Biochemist: An arginine on a loop of the bacterial protein ElaA faces a cluster of acidic side chains on our minibinder. Here are the sequences.

Target: MPATAPTLHWQTLAFDALDARQLYALLKLRSEIFVVEQACAYLDPDGKDIHPDALHLLGHHGDALAAYLRILPAGVGHRHPSIGRVVVAPAWRGTGVGHALMREGVRALLARWPGSEIRLGAQAHLSGYYAAHGFVPASPIYDEDGIPHVTMRRDPGVALEDPR

Starting binder: MSAIFTEKEIRFIIWYELQGIKKELRRLERRLEASGNERLAERAREIYFDVEDMQDEIFRSMDEEEFRELYKTLRFLIGR

Folding the sequences together gives this model.
């Protein structure tokens, strides 16, 4: 059994429900990880963040944003609802927060769109992480911005895994 | 079409050709959005999803192991 994961405060917010500080924090965290740390120059705020049905899941430890993901409605990134921009702040890596994040993300998505198939594009080396949460491959490996990716799906009715 | 490629090998190649089409559809969608052509951008996005449906059909017709093995032997045919 891994060490007990820290307890985070989870919020699921539409774009218009974010205050300016929440928006700054999540964009800063995404930029720190996806652009700076991963050394990939691309426009991370991609216009989808402001979609009226997009949801932003924030996990806080006290005042610190420790984890984040974005939930998109059907017809935006995929024909099905999708999860993306999955990130854990470096200080929280290896603590179980990533698994809590995905569990909360799937729960929030299915609360909004019950019975949905969920899609995501995963870096291929992270497919095991997503598999722990009921995702299976929906594509072979393909190149995305020089990084191997696999599209994954979570079928309706798959039970949520709750690692302890 | 010749006996050079099996039916499974042809489906593998088509999947990646469709992936290339999807990349171009994303580029087109972004250009249409940037120029204010939102209706056409939406059309490009719908075409993208139709191509993804075709890819799903092909992938379901083959198992993951078959794709993985073909990738090892045929990757030079599908570009980078």
């Amino acid at each position: 059994m891994p060490a007990t994961a820290p307890t985070l405060h989870w919020q699921t917010l539409a774009f218009d429900a974010l205050d300016a500080r929440q928006l700054y924090a999540l964009l800063k965290l995404r930029s720190e990880i996806f652009v700076v740390e991963q050394a990939c120059a691309y426009l991370d705020p991609d216009g989808k963040d402001i979609h009226p049905d997009a949801l932003h899941l924030l996990g806080h430890h006290g005042d610190a944003l420790a984890a984040y993901l974005r939930i998109l409605p059907a017809g935006v990134g995929h024909r099905h609802p999708s999860i993306g921009r999955v990130v854990v702040a470096p200080a929280w890596r290896g603590t179980g927060v990533g698994h809590a994040l995905m569990r909360e993300g799937v729960r929030a998505l299915l609360a909004r769109w019950p019975g949905s198939e969920i899609r995501l594009g995963a870096q291929a080396h992270l497919s095991g992480y997503y598999a722990a949460h009921g995702f299976v491959p929906a594509s072979p490996i393909y190149d995305e911005d020089g990084i191997p990716h696999v599209t994954m799906r979570r079928d309706p009715g798959v039970a949520l895994e709750d690692p302890r | 079409m010749s006996a050079i490629f099996t039916e499974k090998e042809i489906r593998f190649i088509i999947w990646y050709e469709l992936q290339g089409i999807k990349k171009e559809l994303r580029r087109l969608e972004r250009r249409l959005e940037a120029s204010g052509n939102e209706r056409l951008a939406e059309r490009a996005r719908e075409i993208y999803f139709d191509v993804e449906d075709m890819q799903d059909e092909i992938f379901r017709s083959m198992d993951e192991e078959e794709f993985r093995e073909l990738y090892k032997t045929l990757r030079f045919l599908i570009g980078r």

Structural biologist: That is the target's R79, which pairs with E46, D50 and D53 on binder helix 2. All three binder helices also meet the target's P137 to Y142 stretch. Every structure and binding outcome here is computed, not measured.

Biochemist: Take the starting binder as the reference. Would Y16F, D50A, D53T and E64L together change how it binds?

Structural biologist: Yes, the prediction is weaker binding. Without its hydroxyl, F16 still touches target P140 and Y142 but loses the hydrogen bond to the I141 backbone. A50 lets go of R79, and T53 replaces a salt bridge to it with a hydrogen bond. L64 stays against P137. The lost polar contacts are plausible causes.

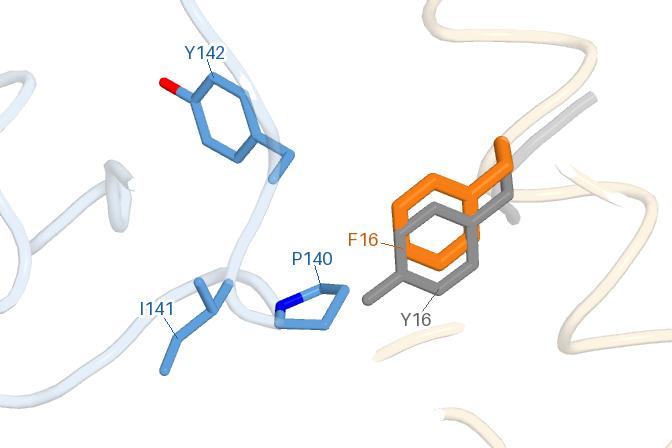
Y16F beside target P140, I141 and Y142, with the old side chain gray, the new one orange and target residues blue. In every panel, a dashed line is a polar contact in that particular model; some don't hold up in repeat predictions, and the text doesn't count them.

Biochemist: Is the effect of F59M with E64A positive, negative or null?

Structural biologist: Negative for predicted affinity. F59, on helix 2, covers target P137 through P140. Methionine no longer reaches P137, and neither does the short A64 on helix 3, so leaving that proline uncovered may be the cost.

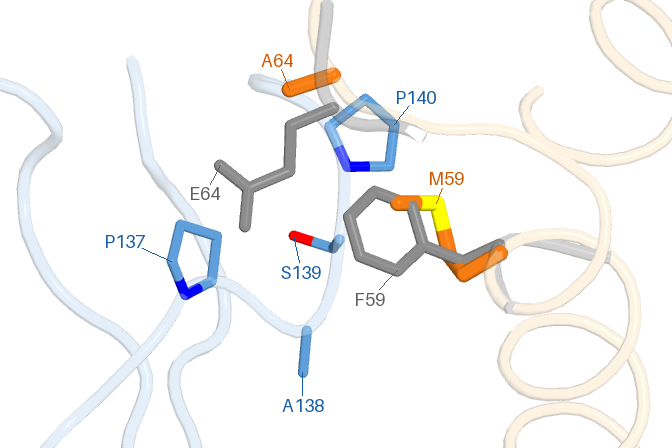
F59M and E64A near target P137 to P140.

Biochemist: With F49I and D56P, would the complex be more or less stable?

Structural biologist: Much less stable, as modelled, with no reliable placement of the binder. F49 normally rests on target G75, H78 and R79, while D56 pairs with R119. Proline removes that charge and could distort helix 2, but isoleucine may share the blame.

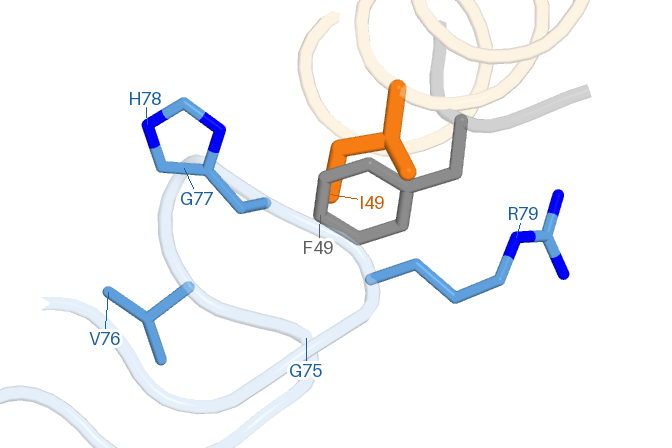
F49I beside the target loop from G75 to R79.

Biochemist: Is it fair to say F49L alone outperforms the reference?

Structural biologist: Yes, it is predicted to, and becomes the reference. Leucine keeps the contacts with target G75, H78 and R79 and adds a backbone hydrogen bond to R79. I infer that its smaller, helix-friendly side chain lets the loop settle closer.

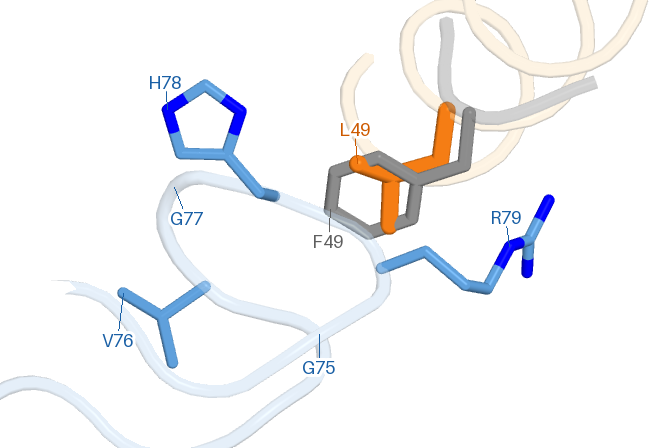
F49L beside the target loop from G75 to R79.

Biochemist: Would R45K, D50N, F59Q and F67N together alter binding?

Structural biologist: Yes, it is expected to weaken. K45 only grazes target V76, where arginine sat snugly. N50 trades the R79 salt bridge for a hydrogen bond, and Q59 loses A138. N67 still meets P140, but polar amides probably cover that proline less well than aromatic rings do.

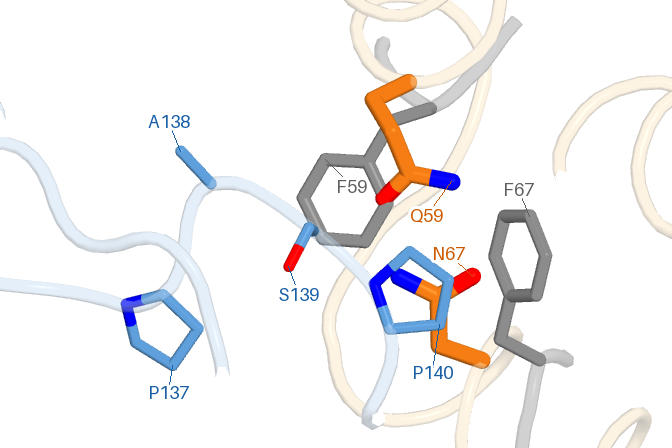
F59Q and F67N near target P137 to P140.

Biochemist: What effect does D53Y with F59L have on affinity?

Structural biologist: A large negative one, computationally, and the docking becomes uncertain. Tyrosine puts a bulky neutral ring where aspartate paired with target R79, while leucine offers less surface to A138 through P140. Either could be responsible.

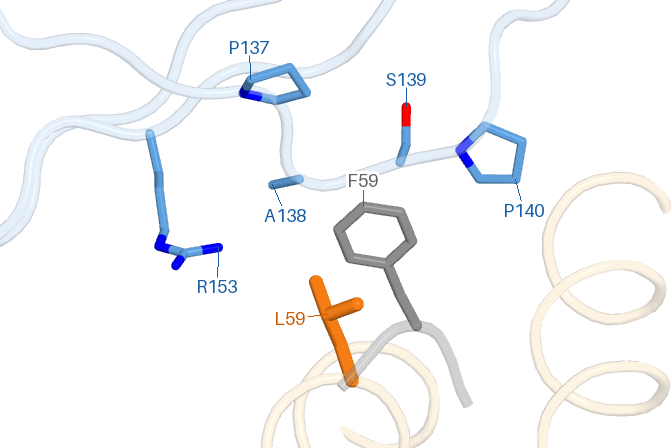
F59L near target P137 to P140 and R153.

Biochemist: If Q19H went in, would the complex gain or lose stability?

Structural biologist: It should be about equally stable, by prediction. Both side chains lie against target Y142 from helix 1. The binder's E64 also slips off P137, with no evident cost. We keep the reference.

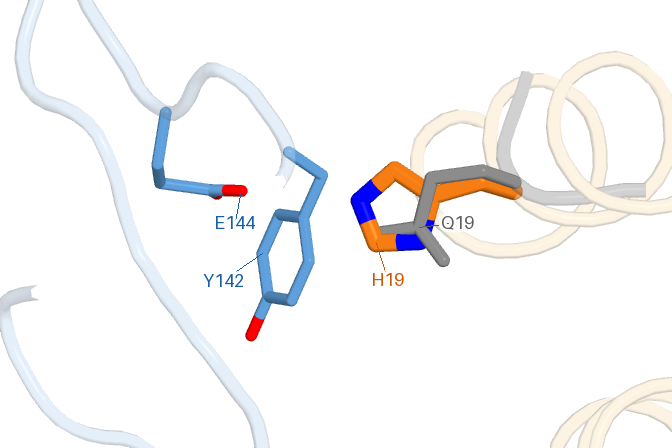
Q19H beside target Y142 and E144.

Biochemist: Does the mutant with Y48W and E64S outperform the reference?

Structural biologist: No, predicted performance is on par, so neither is kept. Y48 only brushes target G77, whereas the larger tryptophan rests on H78. Serine loses P137. These changes may cancel, or both may matter little.

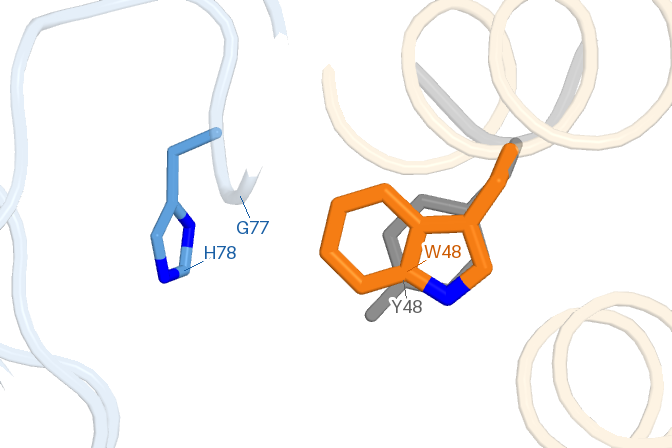
Y48W beside target G77 and H78.

Biochemist: Would E52R make the binder bind any differently?

Structural biologist: Yes, far more weakly in the prediction, which finds no dependable binding arrangement. E52 hydrogen-bonds to target H78. Arginine cannot accept that bond and brings positive charge near R79, which probably explains why one substitution does so much.

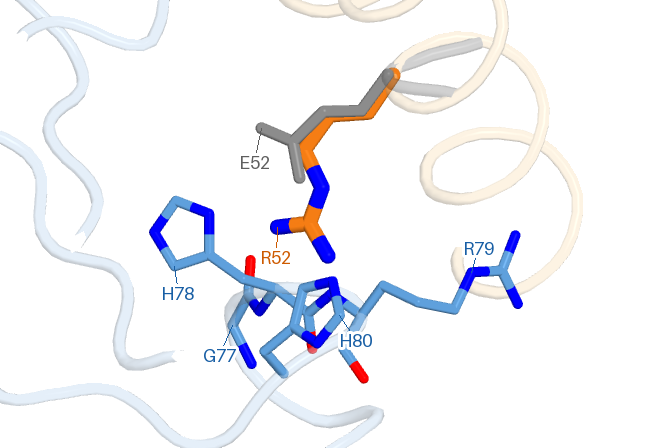
E52R laid onto the earlier design's pose, beside target G77, H78, R79 and H80.

Biochemist: Is the effect of Y71H positive, negative or null?

Structural biologist: Null, as computed. Neither residue at this helix 3 position holds a lasting contact with the target. The binder's K23 gains a hydrogen bond to the target's D143 backbone without apparent benefit, and the reference stands.

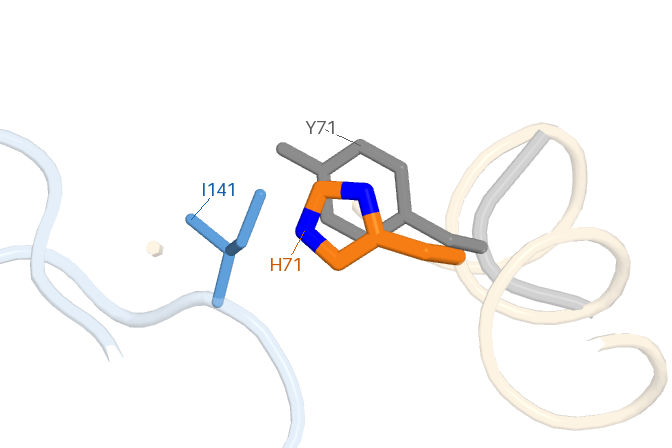
Y71H near target I141.

Biochemist: How stable would the complex be with Y16M, D53Y, F59V and F67L?

Structural biologist: Far less stable, in the model. M16 keeps target Y142 but loses P140 and the I141 hydrogen bond. V59 touches only P140, although L67 spreads across P137, S139 and P140. Y53 leans on R79 without pairing charges, and the binder's D50 salt bridge and L49 backbone bond to that arginine also disappear. Both target patches are disturbed, so I cannot single out a cause.

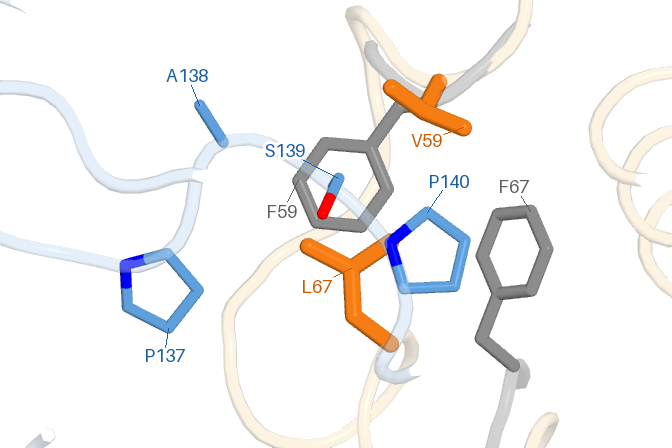
F59V and F67L near target P137 to P140.

Biochemist: Does combining Q19H, A34D, E64L and T73R beat the reference?

Structural biologist: Yes, predicted binding improves, and all four carry forward. H19 lies against target Y142 as glutamine did, while positions 34 and 73 make no steady contact before or after. Leucine at 64 may suit the nonpolar P137 ring better than glutamate, but it also appeared in an earlier, weaker mutant and is never tested alone.

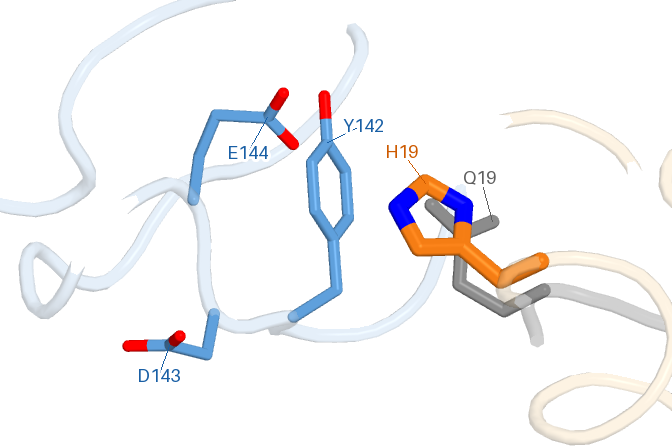
Q19H beside target Y142, D143 and E144.

Biochemist: Would E66D change binding relative to this new reference?

Structural biologist: No, essentially no change is expected. It shortens a helix 3 side chain while preserving its charge, and neither version engages the target. E66 stays.

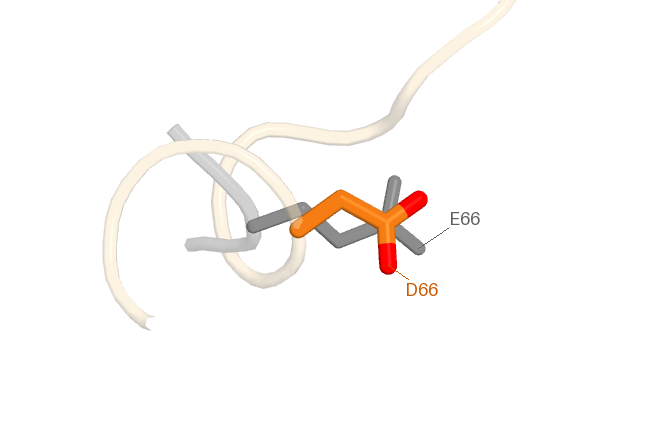
E66D, with no target residue close enough to be drawn.

Biochemist: What effect does the reversal H19Q have?

Structural biologist: Essentially none on predicted affinity. Either residue meets target Y142, so histidine is unlikely to explain the gain from the four substitutions. The reference retains H19.

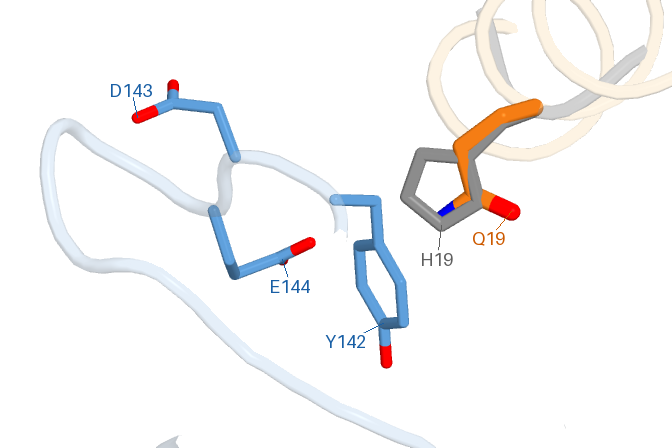
H19Q beside target Y142, D143 and E144.

Biochemist: With L40G and F67W, would the complex be more or less stable?

Structural biologist: More stable, by prediction, so both are kept. Position 40 on helix 2 has no steady target contact either way. W67 sits on target P140 as phenylalanine did, and its broader ring may cover the proline better, though I cannot separate that from an indirect effect of glycine.

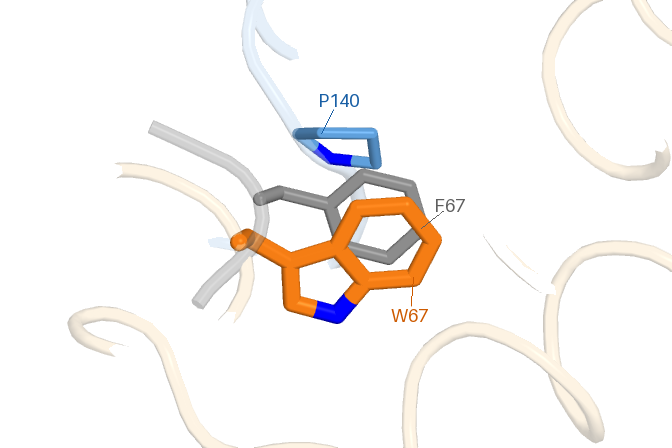
F67W beside target P140.

Biochemist: Which design is best overall?

Structural biologist: That last mutant, predicted to bind far better than the starting binder, with a confidently modelled interface. It carries Q19H, A34D, L40G, F49L, E64L, F67W and T73R.

Final binder: MSAIFTEKEIRFIIWYELHGIKKELRRLERRLEDSGNERGAERAREIYLDVEDMQDEIFRSMDLEEWRELYKRLRFLIGR

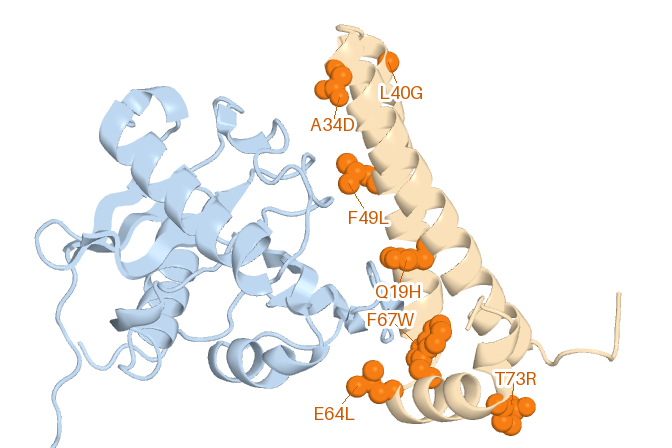
The final complex, with the target pale blue, the binder pale orange and side chains that differ from the start as orange spheres.

Biochemist: So what does this target want from a binder?

Structural biologist: At the target's G75 to R79 loop, the predictions favor leucine at binder position 49 amid acidic side chains: D50 and D53 for R79, and E52 for H78. Nearby, D56 pairs with target R119.

Along the target's P137 to Y142 stretch, they favor aromatic cover from W15, Y16, F59 and W67, with the Y16 hydroxyl available to the I141 backbone. Leucine fits at 64, and glutamine or histidine serves at 19.

The clearest thing to avoid is arginine at 52. Removing the charge at 50 or 53, putting proline at 56, or replacing Y16 or F59 also accompanies weaker predicted binding, though that evidence comes only from combined substitutions.